The starting design is a nanobody of 119 residues, modelled against a helical surface of an HPt domain-containing protein from a Rhodospirillaceae bacterium. All structures and binding outcomes here are predicted by computer, not measured at the bench.

Target sequence: MAEKGQENGAYQLITPPNLLKAKVGKGGMGRIDPDLIKHAETVVDSLGNEFAETVSREILHVMELAMDLETDPAKAADIMKNIRRVAHDLRGQGATYGYDLISDVAECLFQYTDRLSSAAELNPEVLRAHADAMRAIIKNDVKGDGGVVGIDLVASLDALVLRMTG

Starting nanobody: QVQLVESGGGLVQAGGSLRLSCTASGRTDSIYYMAWFRQAPGKEREFLATVRWKNGGAYYMDSVKGRFTISRDKGKNTVYLQMDSLKPEDTAVYYCTAILPDDPSGDYWGQGTQVTVSS

Folding the sequences together gives this model.
């Protein structure tokens, strides 16, 4: 197991039954593998683990914002403001914690919002694509620029944004 | 604030190759990525490929993947499109574009270069 980089270990250790999961029921937004995951290996503490948990929460938040946009398009302006805040924060934090690809995805998402003429043009599929990219980066613990695969992943988001705003 | 000039187009036989160039001038220090599009007569403009300026990461649409290669030379402020195994369907005007996040003027586009692929 290469998870030796997980210093201090296993916050997913024996995650007690999560009352929020009982409250939320089924659904991508509230369900966490209870028993999850993952993290709990043995040794828990690293700043990278904490950042990965932060990114995971923001992924769920972006997915929720995308669903809210589909349900109530009138919220588009507020949703855009929240997306810009998430992107801004992750861009800065990703670089700090050695996840340059997260910073690149976050920058791409931020630039997407700058390219729109109005919040009404915000597209939930574009939001989901960025969240999915971040999920892939975190799930595979891709640090740095991710090599050719990671660099090309970010370029695919550039292309998506260009197609959707060009 | 940024001007783009495409070159390298021309007439070529099917199966042949061409290399397009697009040179940026003006305020080029913040180019974020560059891309190639094309437009065939009577058709909508089609996105082809993009390259991220800082690290060379590239993405291709399926219609050109494996045949076209995008690349850049930061020292010359130039993006290239190497087009191999050309088909008559590739006949179009080819445009480059540059995206600069710091520029509220939007995207910059070249005037285009004609590529004609004969049977």
């Amino acid at each position: 197991m290469a998870e030796k980089g997980q210093e201090n270990g296993a916050y997913q250790l024996i995650t007690p039954p999560n009352l929020l999961k009982a409250k939320v029921g089924k659904g991508g937004m509230g369900r966490i593998d209870p028993d999850l995951i993952k993290h709990a290996e043995t040794v828990v503490d690293s700043l990278g683990n904490e950042f990965a948990e932060t990114v995971s929460r923001e992924i769920l938040h972006v997915m929720e914002l995308a669903m809210d946009l589909e349900t109530d398009p009138a919220k588009a302006a507020d949703i855009m403001k929240n997306i810009r805040r998430v992107a801004h924060d992750l861009r800065g934090q990703g670089a700090t914690y050695g996840y340059d690809l997260i910073s690149d995805v976050a920058e791409c998402l931020f630039q997407y919002t700058d390219r729109l003429s109005s919040a009404a043009e915000l597209n939930p599929e574009v939001l989901r694509a960025h969240a999915d990219a971040m999920r892939a980066i975190i799930k595979n613990d891709v640090k740095g620029d991710g090599g050719v695969v990671g660099i090309d992943l970010v370029a695919s988001l550039d292309a998506l944004v260009l197609r959707m705003t060009g | 604030q940024v001007q783009l000039v495409e070159s390298g187009g021309g007439l070529v036989q099917a199966g042949g190759s061409l290399r397009l160039s697009c040179t940026a001038s003006g305020r080029t220090d913040s180019i974020y990525y560059m891309a190639w599009f094309r437009q065939a007569p009577g058709k909508e403009r089609e996105f082809l490929a993009t390259v991220r300026w800082k690290n060379g990461g590239a993405y291709y649409m399926d219609s050109v993947k494996g045949r076209f290669t995008i690349s850049r030379d930061k020292g010359k402020n130039t993006v290239y499109l190497q087009m191999d195994s050309l088909k008559p369907e590739d006949t179009a005007v080819y445009y480059c574009t540059a995206i600069l996040p710091d520029d509220p003027s939007g995207d910059y586009w070249g005037q285009g270069t004609q590529v004609t692929v004969s049977s």

Residues are numbered sequentially along each chain, without an antibody numbering scheme. The nanobody's framework residues Phe37 and Phe47, with Tyr33 in CDR1, gather around target Leu162. In CDR2, Tyr59 lies across target Ala155, Ser156 and Ala159, while Arg52 and Lys54 meet acidic side chains. CDR3 reaches target Gln111 and Arg115. Each step below makes substitutions in the nanobody and is compared with the baseline, the best design up to that point.

Q: What does Arg52Asp, in CDR2, do to the starting design?

A: The variant is predicted to bind more weakly and is set aside. Arg52 forms salt bridges with target Asp104 and Asp158 and rests against target Val154. With aspartate, the nanobody cannot be placed reliably. A negative charge facing those acids probably turns attraction into repulsion.

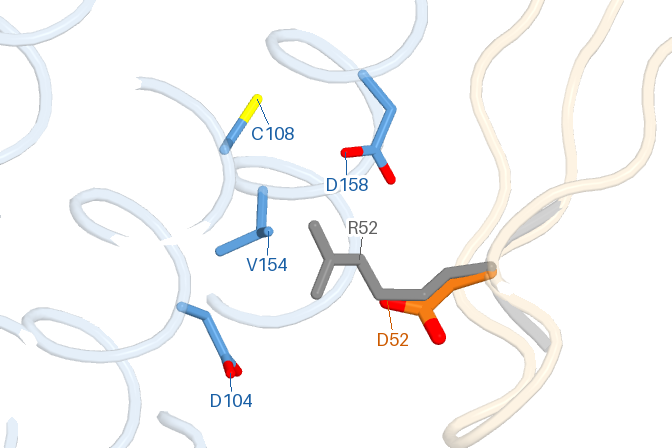
Arg52Asp near target Asp104 and Asp158, overlaid on the earlier pose, with the old side chain gray, the new one orange and target residues blue. Only one of the repeated predictions is pictured each time, with dashes for its possible hydrogen bonds; some don't hold up in repeat predictions, and the text doesn't count them.

Q: How does Asp107Gln, in CDR3, fare?

A: It is predicted to bind more tightly and becomes the baseline. The aspartate's salt bridge to target Arg115 gives way to a hydrogen bond with the same residue. That exchange does not obviously explain a gain, though a longer, neutral side chain may fit this spot more comfortably.

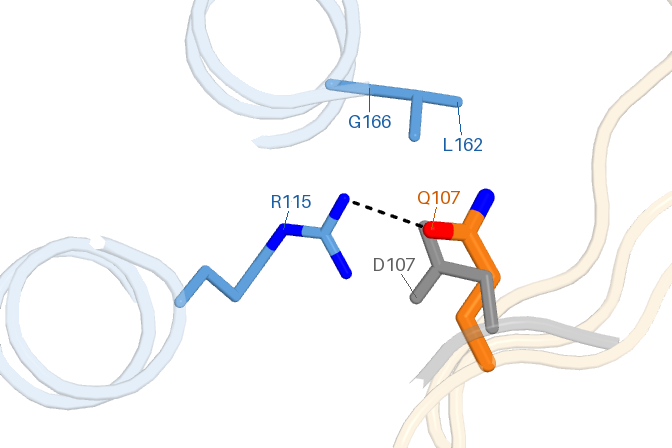
Asp107Gln with target Arg115, Leu162 and Gly166.

Q: What follows from Ser30Asp in CDR1 with Pro101Tyr in CDR3?

A: Predicted binding is about the same, so neither is kept. Position 30 has no lasting contact either way. Pro101 leans on target Gln111, whereas tyrosine lies against target Glu107 and makes a backbone hydrogen bond to Gln111. The nanobody repositions and its Pro104 gains contacts, without a net benefit.

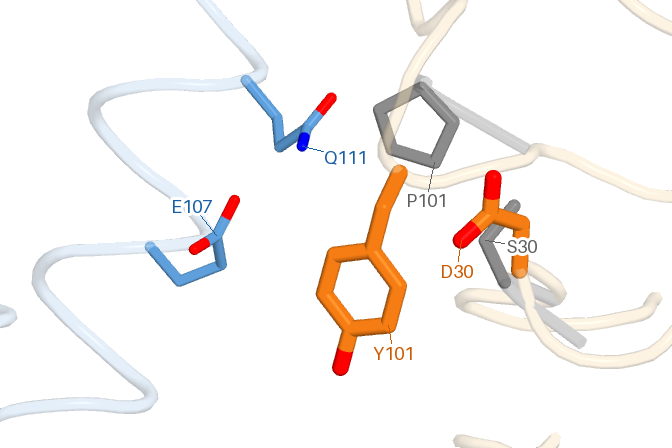
Pro101Tyr and Ser30Asp with target Glu107 and Gln111, the old binder overlaid on the new pose.

Q: What about Arg52Lys and Tyr59Ile, both in CDR2?

A: The pair is predicted to bind far more weakly and is dropped. No dependable complex emerges. Lysine keeps the charge but lacks arginine's broad hydrogen-bonding tip, and isoleucine lacks the ring that covers target Ala155, Ser156 and Ala159. Either could be responsible.

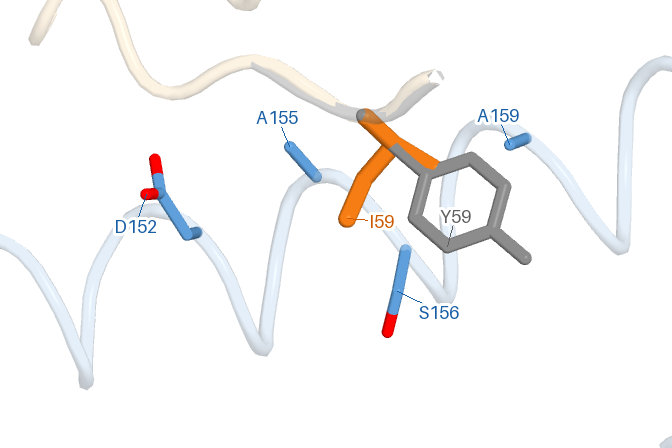
Tyr59Ile near target Ala155, Ser156 and Ala159, overlaid on the earlier pose.

Q: What does Tyr59Val do alone?

A: This variant is predicted to bind much more weakly, leaving the baseline unchanged. Its placement is uncertain too. The small side chains of target Ala155, Ser156 and Ala159 offer a shallow surface, which a flat ring probably covers better than a short, branched group.

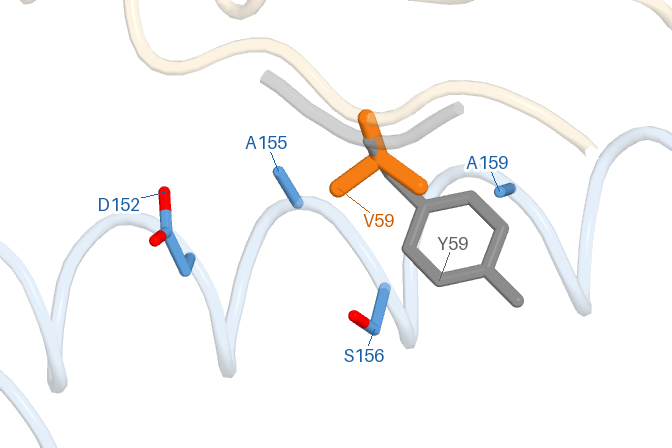
Tyr59Val with target Ala155, Ser156 and Ala159.

Q: How do Tyr33Asp in CDR1 and Asn55Tyr in CDR2 work together?

A: They yield a design predicted to bind more weakly, and are discarded. Tyr33 contacts target Asp158 and Leu162; aspartate gives up the leucine and puts a negative charge beside Asp158. Tyr55 keeps the asparagine's contact with target Ile151 and adds a hydrogen bond to target Asp104, but the nanobody's Arg52 and Lys54 lose their salt bridges to that acid. Both substitutions may carry a cost.

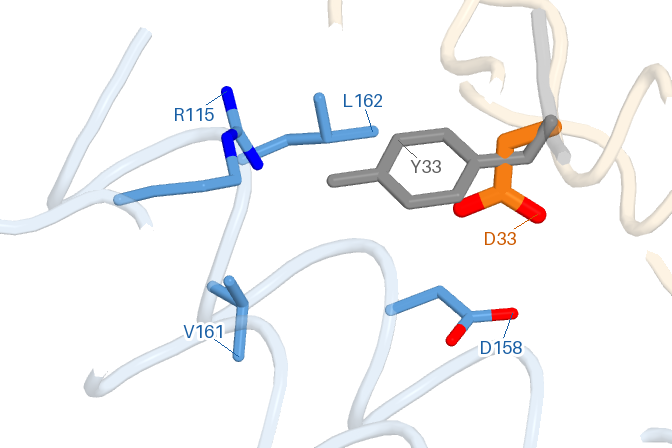
Tyr33Asp with target Arg115, Asp158 and Leu162.

Q: What comes of Ile99Gly, Pro101Tyr and Ser105Gly, all in CDR3?

A: The result is predicted to bind far more tightly and is the new baseline. Ile99 only grazes the target in the preceding baseline, so glycine sacrifices little. Tyr101 moves the contact from target Gln111 to Glu107. Gly105 makes a backbone hydrogen bond to Gln111, where serine had no consistent partner, and the nanobody's Tyr32 gains one to target Asp158. The glycines may let the loop settle better, although no substitution can be credited alone.

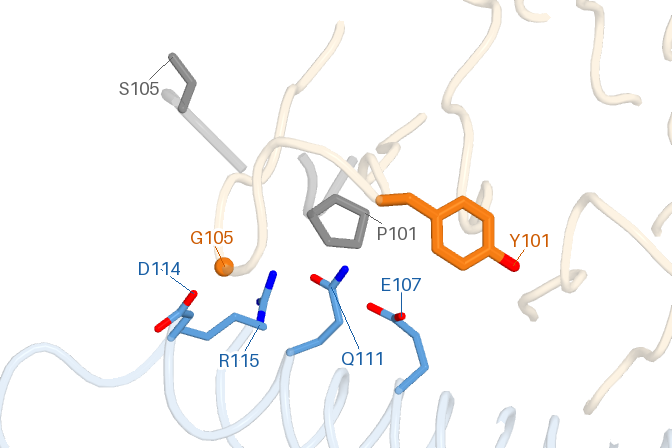
Pro101Tyr and Ser105Gly with target Glu107, Gln111 and Asp114, the old binder overlaid on the new pose.

Q: What happens with Arg52Lys in CDR2, plus Leu100Tyr and Gly105Ser in CDR3?

A: This combination is predicted to bind much more weakly and is not retained. Lysine keeps the salt bridge to target Asp158 but not to Asp104. Position 100 preserves its backbone hydrogen bond to target Gln111, while Ser105 loses its own and touches target Asp114 instead. The nanobody's Gln107 also loses its bond to target Arg115. These losses plausibly add up.

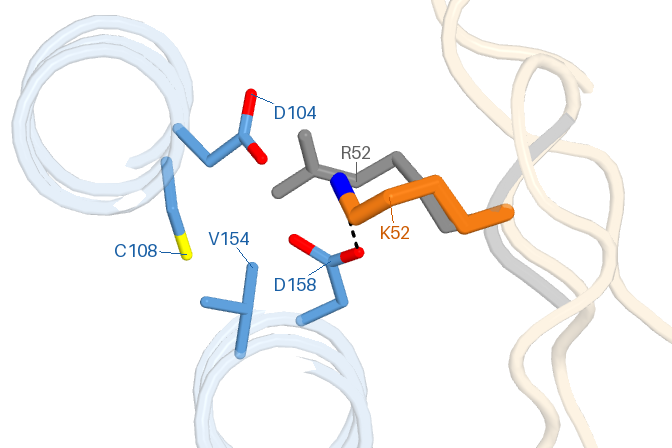
Arg52Lys with target Asp104, Val154 and Asp158.

Q: Where do Tyr32Pro in CDR1, and Pro104Asn and Gln107Leu in CDR3, lead?

A: To a design predicted to bind more weakly, so the baseline stands. Proline abandons Tyr32's contacts with target Glu107, Gln111 and Asp158. Asn104 leaves target Phe110 and Asp114, which Pro104 rests on. Leu107 touches target Arg115 and Leu162, but its side chain cannot hydrogen-bond as glutamine's does. Their separate costs are unknown.

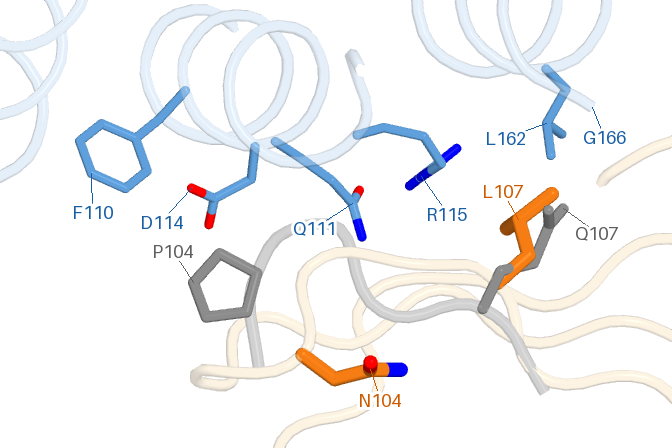
Gln107Leu and Pro104Asn with target Phe110, Asp114, Arg115 and Leu162.

Q: What is the effect of Tyr33Ile in CDR1 with Arg52Asn in CDR2?

A: The nanobody is predicted to bind more tightly, and both are carried forward. Ile33 gives up tyrosine's hydrogen bond to target Arg115 and sits against target Asp158 and Leu162. Asn52 replaces arginine's salt bridges with a hydrogen bond to Asp158. As the nanobody shifts, its Ala35 reaches Leu162 and its Asp102 pairs with target Arg91. Smaller side chains may permit a better overall fit.

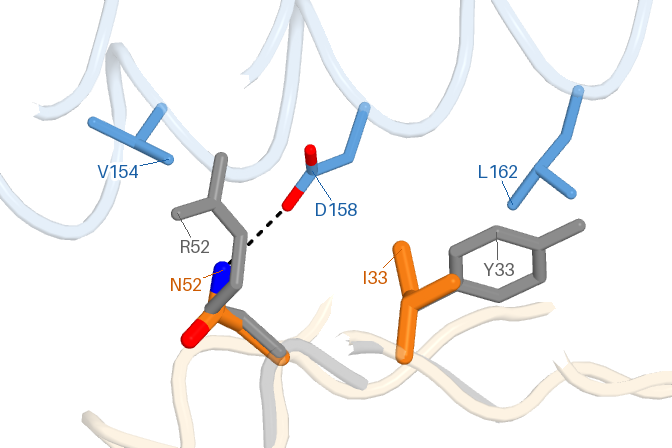
Arg52Asn and Tyr33Ile with target Val154, Asp158 and Leu162, the old binder overlaid on the new pose.

Q: How does Tyr101Asn, in CDR3, compare?

A: It is predicted to bind more weakly, so tyrosine stays. The ring lies against target Glu107, which asparagine only brushes. The nanobody's Asp102 also loses its salt bridge to target Arg91, and its Asp103 a backbone hydrogen bond to target Asp114, suggesting that the ring helps position the loop.

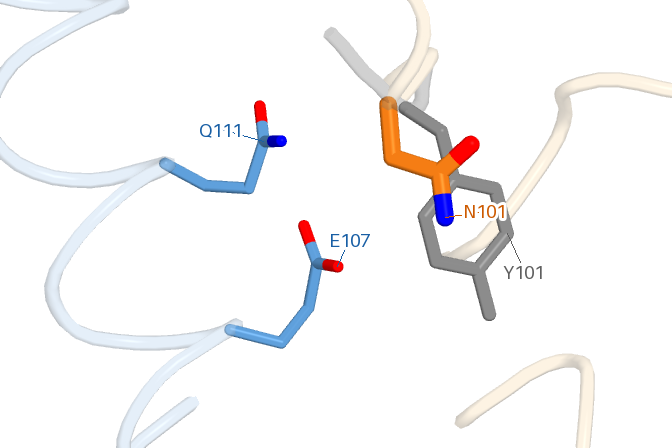
Tyr101Asn with target Glu107 and Gln111.

Q: What do Gly105Lys and Gln107Asp do in CDR3?

A: Together they are predicted to make the nanobody bind more weakly, and neither is adopted. Lys105 loses glycine's backbone-to-backbone hydrogen bond with target Asp114, and the neighbouring loop residues lose hold of it too. Asp107 regains a salt bridge to target Arg115 but forfeits glutamine's bonds to the backbone of target Arg115 and Thr165. Close backbone pairing seems worth more here than charge pairing.

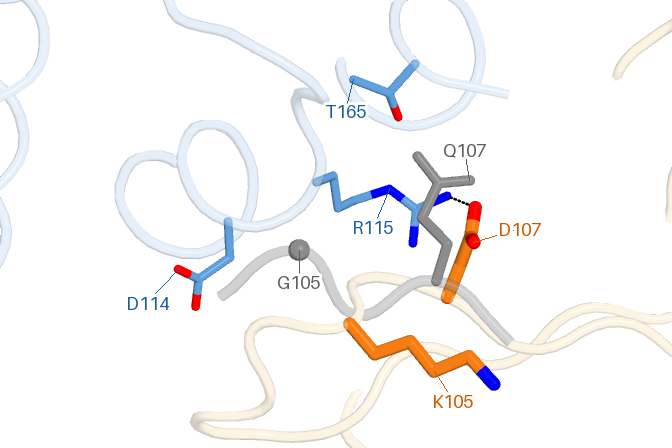
Gln107Asp and Gly105Lys with target Asp114, Arg115 and Thr165.

Q: And Thr50Arg with Gly57Gln, in CDR2?

A: This design is predicted to bind far more weakly and is set aside. It has no trustworthy docked position. Thr50 sits against target Ala159 and Leu162, a nonpolar spot probably ill suited to a long, charged residue. Gly57 skims target Ile151 and Ala155, where glutamine might add crowding.

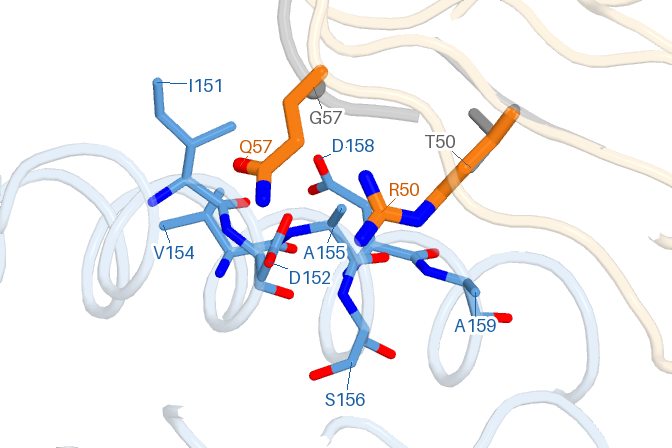
Thr50Arg and Gly57Gln near target Ile151, Ala155 and Ala159, overlaid on the earlier pose.

Q: How do Tyr59Ile in CDR2 and Asp102Lys in CDR3 fare?

A: The variant is predicted to bind much more weakly, and both are dropped. Its position on the target is doubtful. Lysine would face target Arg91 with the same charge, but losing the Tyr59 ring may be enough, as it is with valine.

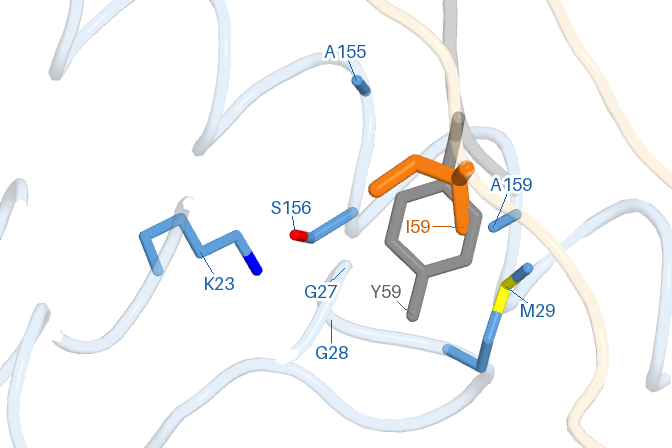
Tyr59Ile with target residues including Ala155, Ser156 and Ala159.

Q: What about Thr50Trp in CDR2 with Ala98Gln in CDR3?

A: Predicted to bind far more weakly, this pair is not kept. No convincing arrangement is found. Tryptophan can suit nonpolar surfaces but may be too bulky beside target Ala159 and Leu162. Ala98 lightly touches target Arg115, and enlarging it could also interfere.

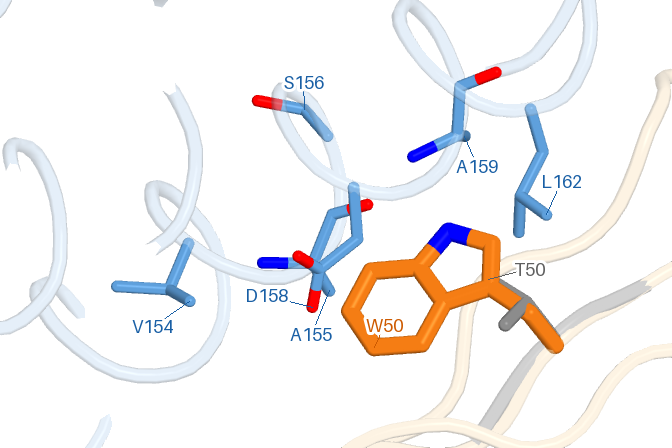
Thr50Trp near target Ala159 and Leu162, overlaid on the earlier pose.

Q: What results from Thr50Gly in CDR2 with Gly105Asn in CDR3?

A: The baseline holds, since the variant is predicted to bind much more weakly. Here the complex is also uncertain. Glycine removes the side chain that meets target Ala159 and Leu162, while asparagine may disturb the loop's backbone pairing with target Asp114.

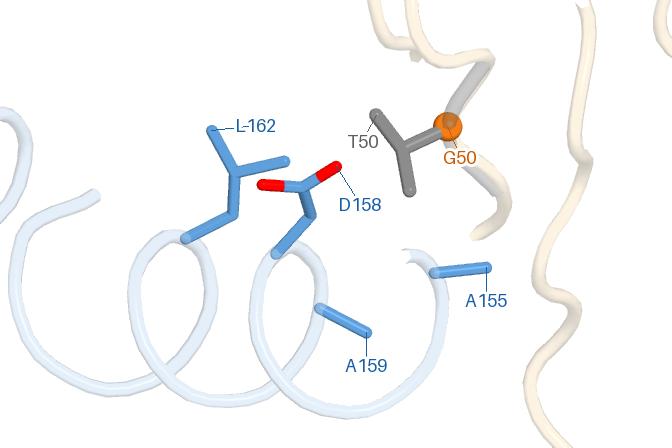
Thr50Gly near target Ala159 and Leu162, overlaid on the earlier pose.

Q: What do Tyr32Asn and Ile33Arg in CDR1 do alongside Pro104His in CDR3?

A: The trio is predicted to bind far more weakly and is discarded. Asn32 loses tyrosine's hydrogen bond to target Asp158 and hardly reaches target Glu107 and Gln111. Arg33 keeps isoleucine's contacts and bonds to Gln111, but brings positive charge near target Arg115. His104 loses proline's contact with target Asp114. The nanobody moves and CDR3 sheds backbone hydrogen bonds, probably compounding the damage.

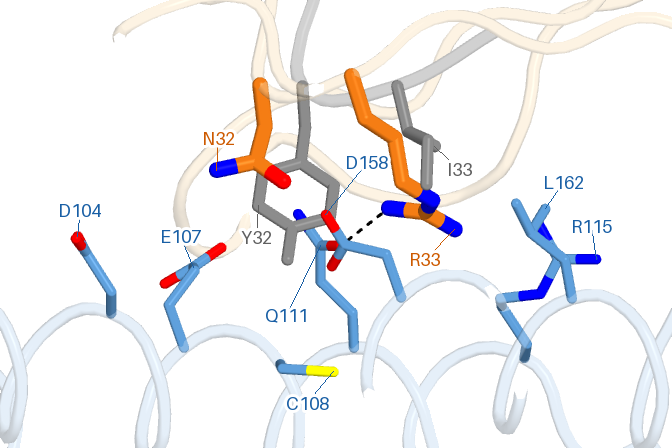
Ile33Arg and Tyr32Asn with target Glu107, Gln111, Arg115 and Asp158.

Q: What is the outcome of Tyr32Lys in CDR1 with Gly99Asp in CDR3?

A: The design is predicted to bind much more weakly, and neither is retained. Lys32 turns tyrosine's hydrogen bond with target Asp158 into a salt bridge, and Asp99 pairs with target Arg115, which glycine only grazes. Yet the nanobody shifts: its Ala35, Asn52 and Asp103 lose their links to target Leu162, Asp158 and Asp114, respectively. The new ion pairs apparently fail to compensate.

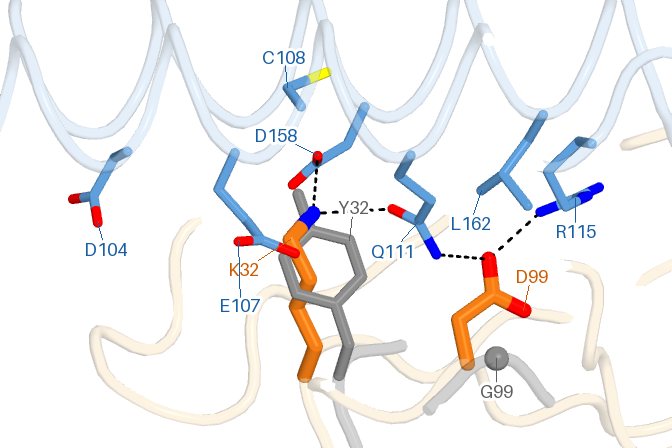
Tyr32Lys and Gly99Asp with target Glu107, Gln111, Arg115 and Asp158.

The best design overall carries Tyr33Ile, Arg52Asn, Ile99Gly, Pro101Tyr, Ser105Gly and Asp107Gln. It is predicted to bind far more tightly than the start, with a confidently modelled interface.

Final nanobody: QVQLVESGGGLVQAGGSLRLSCTASGRTDSIYIMAWFRQAPGKEREFLATVNWKNGGAYYMDSVKGRFTISRDKGKNTVYLQMDSLKPEDTAVYYCTAGLYDDPGGQYWGQGTQVTVSS

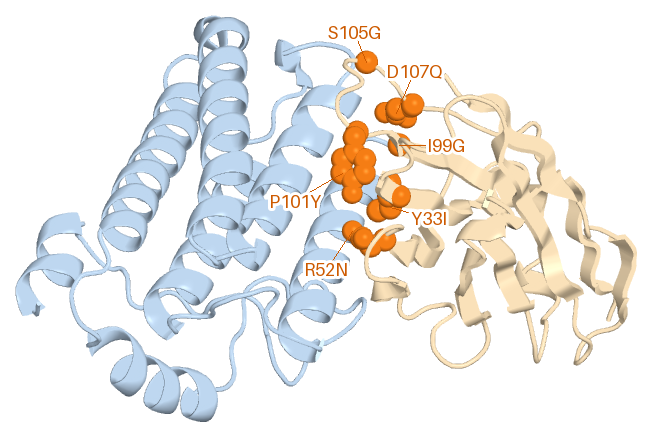
The whole final complex, with the target pale blue, the nanobody pale orange and side chains that differ from the start as orange spheres.

For this target, the predictions favor a snug, largely nonpolar surface around its Ala159 and Leu162, supplied by the nanobody's Ile33, Ala35, Phe37, Phe47 and Thr50. They favor tyrosine at nanobody position 59, over the shallow helix face, and at 32 and 101, beside target Glu107. Neutral amides at 52 and 107 serve well against target Asp158 and Arg115. Glycines at 99 and 105, with Pro104, accompany a CDR3 that grips target Asp114 through its backbone, while the nanobody's Lys54 and Asp102 pair with target Asp104 and Arg91.

The predictions argue against small aliphatic residues at 59, aspartate at 52 and asparagine at 101. Charges at 33, replacements for Tyr32 and large size changes at 50 also look unfavorable, though these are tested only alongside other substitutions. An added salt bridge is not expected to help if it disrupts the surrounding fit.